# Nanobody mutations at the surface of a Chitinophaga DUF7878 protein

The nanobody covers a largely helical surface on a DUF7878 domain-containing protein from Chitinophaga. Parts of three helices and an adjoining loop form the site, where leucines and alanines lie among charged side chains.

Target sequence, which may be one domain of the protein: MVKITFQITDTPTADTGLDALAYMEGDMQIHLHNTLFVSLPRTLLLDFAGFAQRWLDNHETSPSAYLPMNQEEAVLSIEKAGAGHYRITAANAEKGDFPPVKEEHVAEAFAKFLDELEKELRK

Starting nanobody (VHH, 117 residues): EVQLVESGGGLVQPGGSLRLSCVGSGRDSRMNLAGWYRQAPGQEPEFLARILLGGSTNYADSVKGRFTISRDLAKSTVYLQMDYLKPEDTAVYYCNAYFLNPSQLAWGQGTQVTVSS

The predicted pose of the binder on its target:
Amino acid sequence: MVKITFQITDTPTADTGLDALAYMEGDMQIHLHNTLFVSLPRTLLLDFAGFAQRWLDNHETSPSAYLPMNQEEAVLSIEKAGAGHYRITAANAEKGDFPPVKEEHVAEAFAKFLDELEKELRK
Amino acid sequence: EVQLVESGGGLVQPGGSLRLSCVGSGRDSRMNLAGWYRQAPGQEPEFLARILLGGSTNYADSVKGRFTISRDLAKSTVYLQMDYLKPEDTAVYYCNAYFLNPSQLAWGQGTQVTVSS
């Protein structure tokens, strides 16, 4: 199971332009198997949305690592680990054993993240 | 790298209508977020409308009810339908869009709209 949560640190208004939204930040948490795997503070949420959408569109040909546009090193990687399974790694991951996750659980978590982000932008 | 090109501007009489188009080009044709702005001479740019990830829209109060934003993801195009135009709507109109693959914000070069008798 994969669960992604986030809290926007500067809530946009209806009049916020796309240029301001491109740099909107939030604190993001990823849970694997109901256990906190990584916290990603000050994440550019639309930038991560781009990574999530690219993965949903074609994760076989897309980069398996999320390199934020404002950073020099990848913060998250999703690599195939057997049929229909992916291993998620992160530089600042919590210590522990995090077995591979199913493809459909990654897809569901990314789709839900995109949907929740859309709901926040409508407020 | 993606580029945006606006079109559809021109001269129109008060009370008339125009439809602006903003076409994205490049490898990724998906415009997941897009917006329209305008700038009259000597003024700050004014937000008009945006269309969000799932298709929800927001409008500035100054144009609500008169302007309508829409998009066609297959054509990588966003539109601004402008009705009941007034001389105060005279400005250069700009589109912008946030593309998710790769993550990139782009602006168009602008199209002039002039509302005059």

Residues are numbered sequentially along each chain, not by an antibody scheme. All structures and binding outcomes here are computed estimates, and none has been measured.

At the start, the binder's CDR2 lies against the target helix carrying Glu118 and Arg122, while CDR3 reaches from target Leu18 to Arg54. Each step mutates the running best and is compared with it.

## Step 1: L52R

L52R replaces a CDR2 leucine that rests against target Glu118, Leu121 and Arg122. Predicted affinity is lower, and the starting design remains the running best. The variant has no reliably modelled binding position, so its contacts are unknown. Arginine could in principle pair with Glu118, but it probably suffers from bringing a positive charge near Leu121 and Arg122.

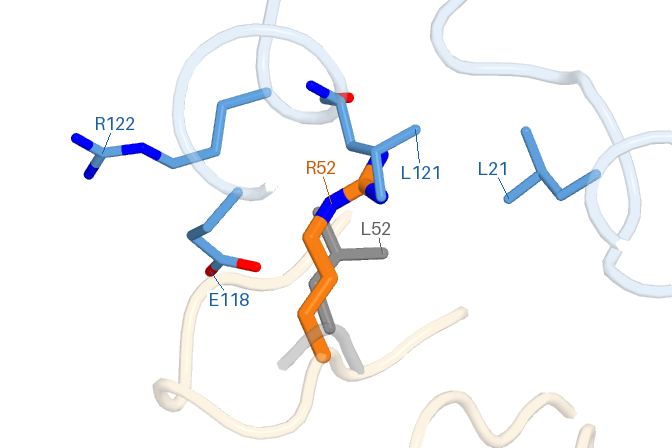
L52R, with the variant laid onto the earlier design's pose, shows the old side chain in gray, the new one in orange and target Leu21, Glu118, Leu121 and Arg122 in blue. The close-ups each come from a single predicted structure, whose polar contacts are dashed; a bond that most other predictions lack is treated as absent in the text.

## Step 2: L52T

L52T puts a small polar residue in place of the same leucine. Computed binding is about level, and the mutation is not kept. Thr52 hydrogen-bonds to target Glu118 and still touches Leu121, while binder Leu33 picks up target Leu21. These gains may offset the lost contact with target Arg122.

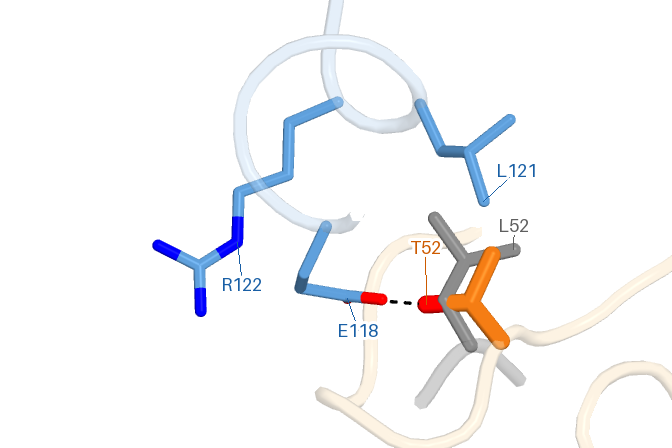
L52T is shown with target Glu118, Leu121 and Arg122.

## Step 3: F99M

F99M changes a CDR3 phenylalanine that has no lasting contact with the target. The variant is predicted to bind more tightly and becomes the running best. Met99 also stays clear of the target, so contacts do not explain the gain. An effect on the shape of the loop is possible.

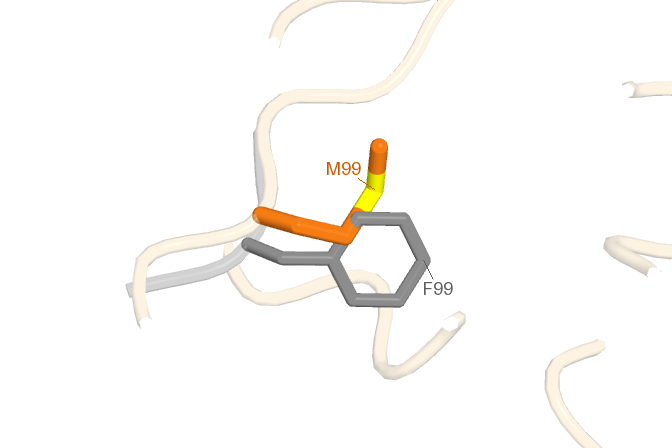
F99M is shown with no target residue close enough to draw.

## Step 4: M31P and N58D

M31P alters a CDR1 residue that makes no steady contact, and N58D replaces a CDR2 asparagine hydrogen-bonded to the backbone of target Arg122. Computed binding goes up, and both mutations are carried forward.

Pro31 remains off the interface, Asp58 only grazes target Leu121 and Arg122, and binder Phe47 loses contact with target Asp15. Proline may stiffen CDR1, and aspartate may complement the arginine's charge, but neither can be credited alone.

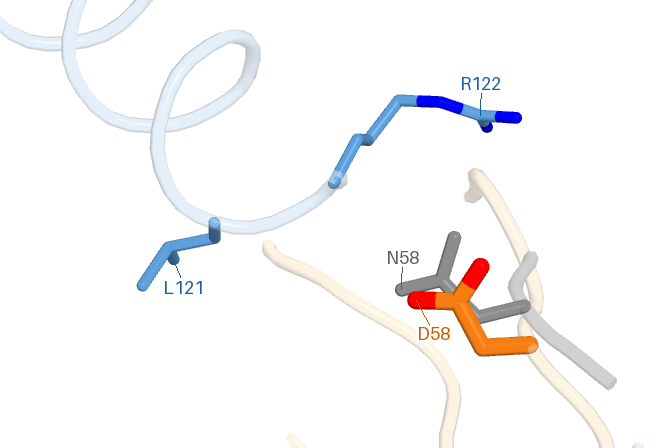
N58D is shown with target Leu121 and Arg122.

## Step 5: P102L

P102L replaces a CDR3 proline that just brushes target Arg54. The variant is superior by the score and takes over as the running best.

Leu102 is equally peripheral, but other contacts shift. The backbone of binder Asn101 gains a hydrogen bond to target Arg54, and binder Leu53 meets target Leu117. Binder Leu33, Ser56 and Leu100 lose interactions with target Leu46, Arg122 and Gln53, respectively. Removing the proline ring may let the CDR3 backbone settle more favorably.

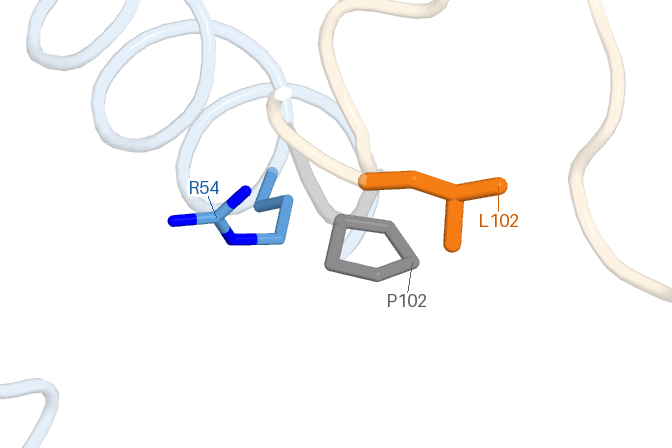
P102L is shown with target Arg54.

## Step 6: S103Y

S103Y enlarges a CDR3 serine that hydrogen-bonds to target Asp47. Predicted affinity is far lower, so the serine stays. Tyr103 lies against target Asp47, Gly50 and Arg54 but lacks that hydrogen bond. The site seems to suit a short polar side chain, and the ring may crowd the helix.

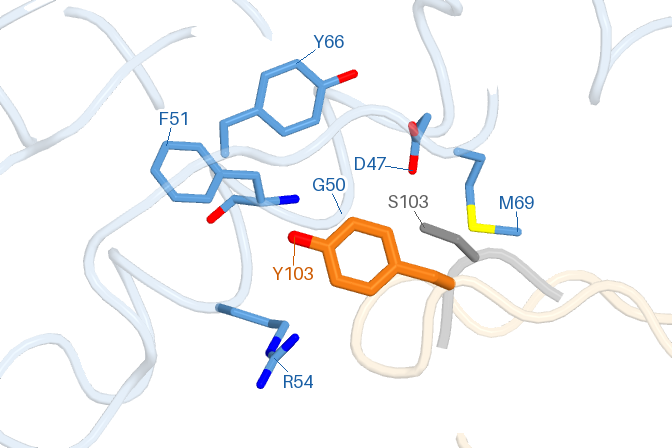
S103Y is shown with target Asp47, Gly50, Phe51, Arg54, Tyr66 and Met69.

## Step 7: Y98H

Y98H exchanges the CDR3 tyrosine that sits on target Ala22 and Leu46. Computed binding goes down sharply, and the running best is unchanged. His98 reaches the same residues, while binder Leu52 loses touch with target Arg122. The smaller, more polar ring probably covers this nonpolar patch less well.

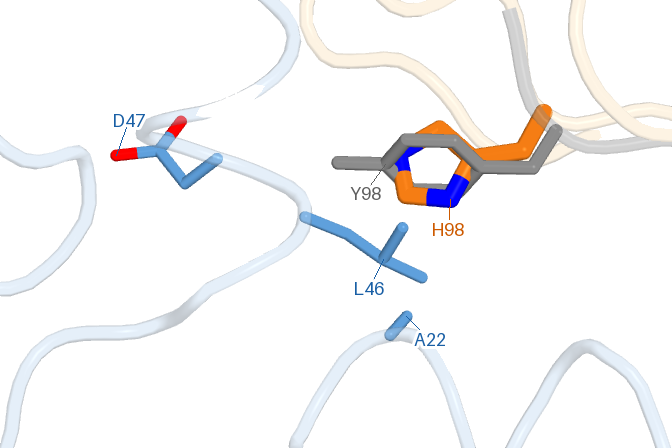
Y98H is shown with target Ala22, Leu46 and Asp47.

## Step 8: N96F

N96F replaces a CDR3 asparagine lying against target Leu18. The variant is predicted to bind more weakly and is set aside. Phe96 also contacts Leu18, but binder Leu105 shifts from that leucine to target Ala22, and binder Leu100 regains target Gln53. The bulky ring may displace a useful neighbor instead of filling empty space.

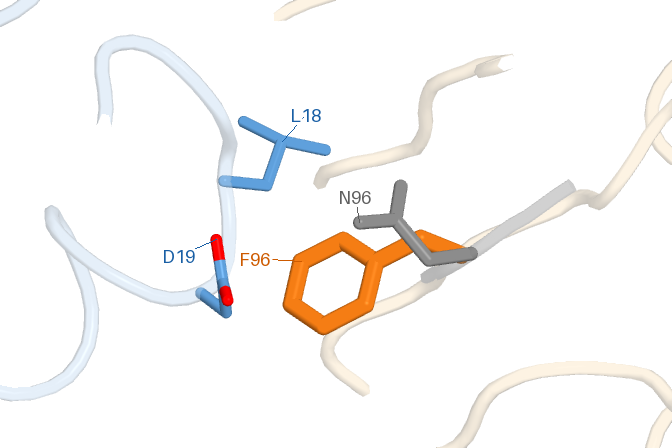
N96F is shown with target Leu18 and Asp19.

## Step 9: L52F

L52F puts an aromatic ring at the CDR2 leucine, which now touches target Leu121 and Arg122. Predicted affinity is essentially unchanged, and leucine is retained.

Phe52 extends to target Glu118 as well, and binder Leu33 gains target Leu46 and Leu121. However, binder Arg50 loses its hydrogen bond to the backbone of target Leu121, and binder Leu53 leaves target Leu117. Gains and losses appear to cancel.

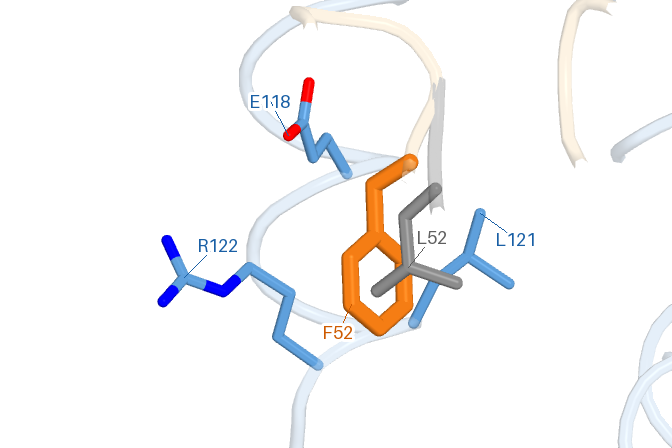
L52F is shown with target Glu118, Leu121 and Arg122.

## Step 10: L33V and L52R

L33V shortens the CDR1 leucine on target Leu18, while L52R places arginine where leucine meets target Leu121 and Arg122. The pair is far inferior by the score, and neither is kept. No dependable pose emerges. Arginine was already unfavorable in step 1, though in an earlier design, so the share due to valine is uncertain.

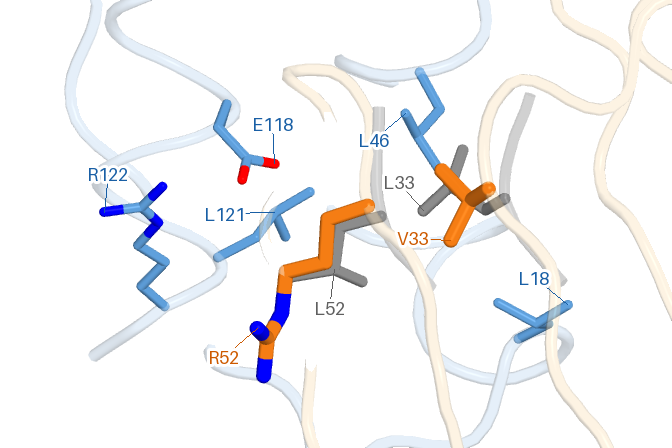
L52R and L33V are shown with target Leu18, Leu46, Glu118, Leu121 and Arg122.

## Step 11: G54H and A97M

G54H adds a side chain to a CDR2 glycine whose backbone hydrogen-bonds to target Glu118. A97M lengthens a CDR3 alanine in marginal contact with target Leu18. Computed binding holds roughly steady, and the running best stands.

His54 preserves the backbone bond, leans on target Leu114, Asp115 and Glu118, and hydrogen-bonds to Asp115. Met97 remains marginal. The added contacts bring no evident benefit, although opposing effects of the mutations cannot be excluded.

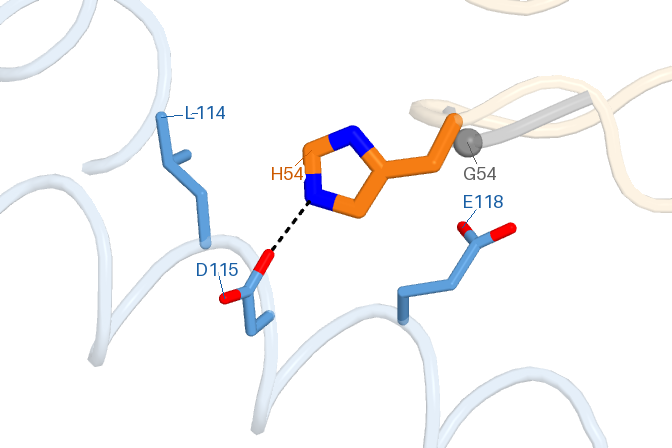
G54H is shown with target Leu114, Asp115 and Glu118.

## Step 12: L53H

L53H replaces a CDR2 leucine that contacts target Leu117 and Leu121 and makes a backbone hydrogen bond to Glu118. Predicted affinity is much higher, making this variant the running best.

His53 lies against target Leu114, Leu117 and Glu118 and hydrogen-bonds to the backbone of Leu114. Binder Leu33, Arg50 and Ser56 also gain contact with target Leu46, Ala14 and Glu118, respectively. Histidine probably suits this spot because its flat ring can cover leucines while a ring nitrogen bonds to the helix backbone, which a leucine side chain cannot do.

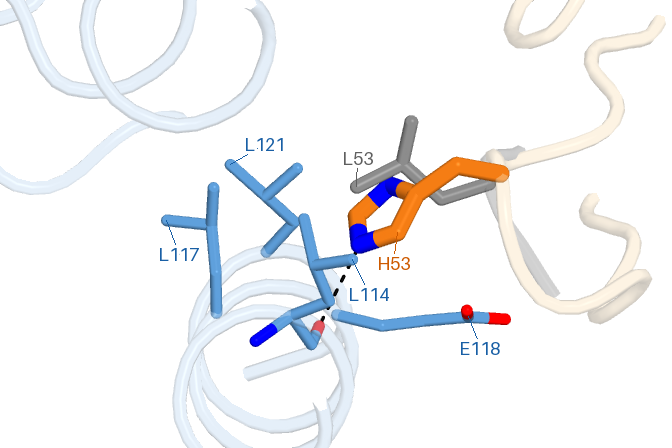
L53H is shown with target Leu114, Leu117, Glu118 and Leu121.

## Step 13: G55R

G55R changes a CDR2 glycine at the fringe of target Glu118. Computed binding goes down, and glycine stays.

Arg55 forms no salt bridge with the glutamate. Meanwhile, target Arg122 loses its contact with binder Leu52, its hydrogen bond to the backbone of binder Thr57 and its salt bridge with binder Asp58. The loop may need glycine's flexibility, or the added charge may repel Arg122.

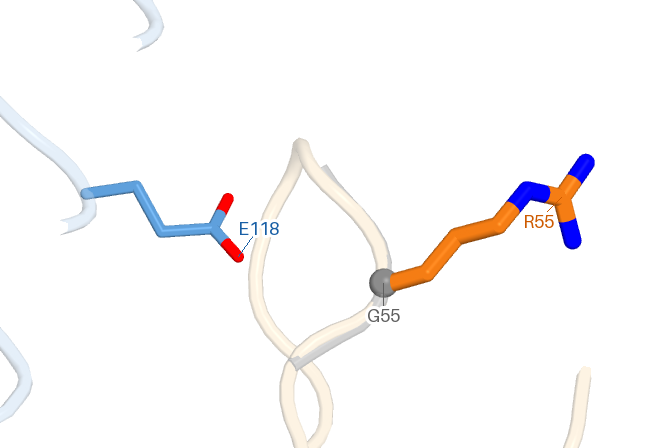
G55R is shown with target Glu118.

## Step 14: Y98D

Y98D substitutes aspartate for the CDR3 tyrosine on target Ala22 and Leu46. The variant is predicted to bind far more weakly and is discarded. Its placement on the target is uncertain. Together with step 7, this suggests that the patch needs a large, mostly nonpolar side chain. A negative charge near target Asp47 may add to the penalty.

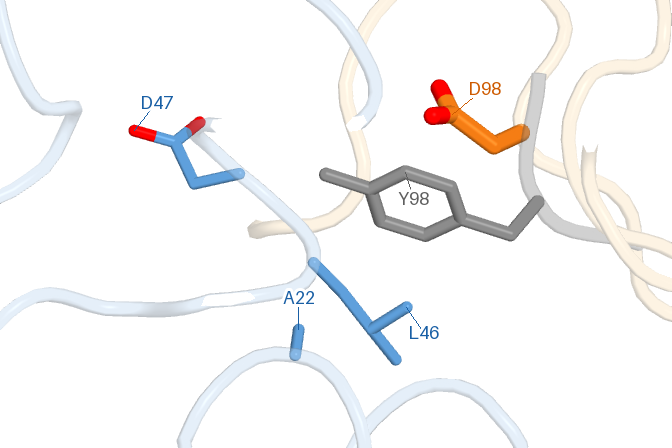
Y98D is shown with target Ala22, Leu46 and Asp47.

## Step 15: L33F and L102S

L33F enlarges the CDR1 leucine on target Leu18 and Leu46, and L102S shrinks the CDR3 leucine that skims target Arg54. Predicted affinity is lower, so both leucines remain.

Phe33 keeps the same partners, whereas Ser102 has no steady contact. Binder His53 loses target Leu117, and the hydrogen bond to target Arg122 passes from the backbone of binder Thr57 to binder Ser56. The ring may nudge CDR2 aside, but the mutations' effects cannot be separated.

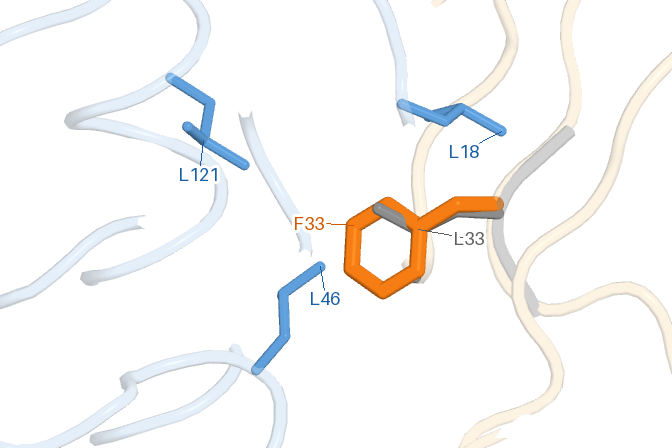
L33F is shown with target Leu18, Leu46 and Leu121.

## Step 16: S29L

S29L changes a CDR1 serine with no persistent target contact. The variant is comparable by the score and is not adopted. Leu29 likewise misses the target, which probably explains the indifference. A new hydrogen bond from binder Arg50 to the backbone of target Thr13 makes no apparent difference.

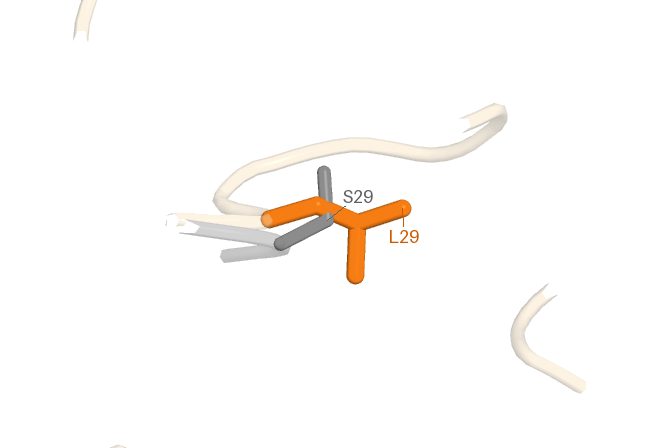
S29L is shown with no target residue within drawing range.

## Step 17: L52I

L52I swaps in an isomer of the CDR2 leucine, which here contacts target Glu118, Leu121 and Arg122. Computed binding goes down, leaving the running best in place.

Ile52 retains target Glu118 and Leu121, and the backbone of binder Gly55 gains a hydrogen bond to Glu118. Target Arg122, however, disengages from binder positions 52, 57 and 58. That loss is a likelier cause than branching near the backbone as such, since the similarly branched threonine was tolerated before Asp58 was introduced.

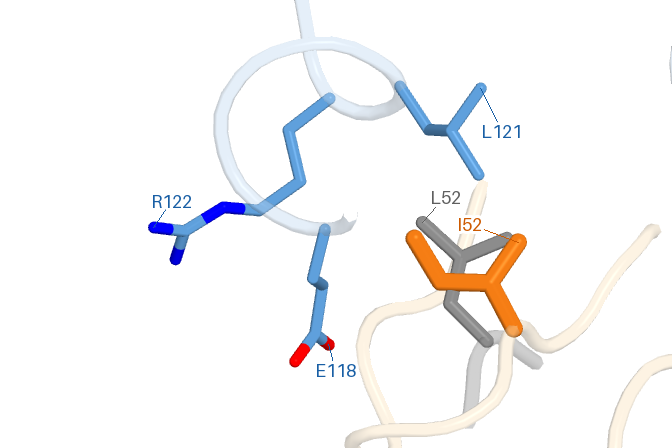
L52I is shown with target Glu118, Leu121 and Arg122.

## Step 18: L100K

L100K replaces a CDR3 leucine that nestles against target Ala49, Gly50 and Gln53 and hydrogen-bonds to Arg54 through its backbone. Predicted affinity is far lower, and the mutation is dropped. The model finds no convincing bound arrangement. Lysine probably fits poorly because it brings a charge onto a flat, uncharged patch beside the positive Arg54.

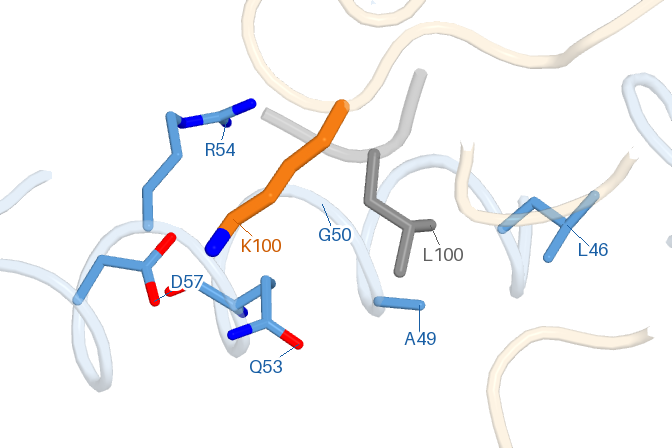
L100K, with the variant laid onto the earlier design's pose, is shown with target Leu46, Ala49, Gly50, Gln53, Arg54 and Asp57.

## The final design

The best design overall comes from step 12 and carries M31P, L53H, N58D, F99M and P102L. It is predicted to bind far more tightly than the start, and its interface is modelled with confidence.

Final sequence: EVQLVESGGGLVQPGGSLRLSCVGSGRDSRPNLAGWYRQAPGQEPEFLARILHGGSTDYADSVKGRFTISRDLAKSTVYLQMDYLKPEDTAVYYCNAYMLNLSQLAWGQGTQVTVSS

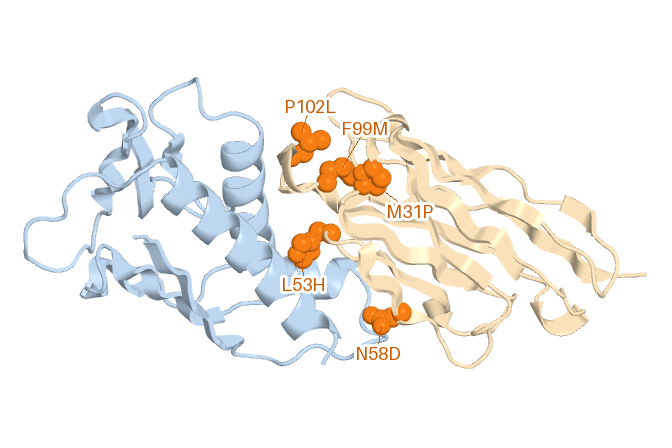
The final complex is shown with the target in pale blue, the binder in pale orange and the side chains that differ from the start as orange spheres.

## What the target wants from a binder

The predictions favor nonpolar cover for target Leu18, Ala22 and Leu46, supplied by binder Leu33, Tyr98 and Leu105, with the modestly sized Asn96 alongside. On the helix around target Gly50, they favor leucine at binder position 100 and a small hydrogen-bonding serine at 103. Binder Arg30 and Asn101 add polar links to target Asp57 and Arg54, although neither was varied.

In CDR2, the predictions favor histidine at 53 to reach the backbone of target Leu114, an uncharged residue at 52, with leucine unsurpassed, and glycine at 55. This arrangement lets binder Thr57 and Asp58 hold target Arg122. Methionine at 99 and leucine at 102 are also favored, apparently for indirect reasons.

The changes predicted to weaken binding, and so to be avoided, are positive charge at binder positions 52, 55 or 100, isoleucine at 52, smaller polar residues at 98, and bulky rings at 96 or 103.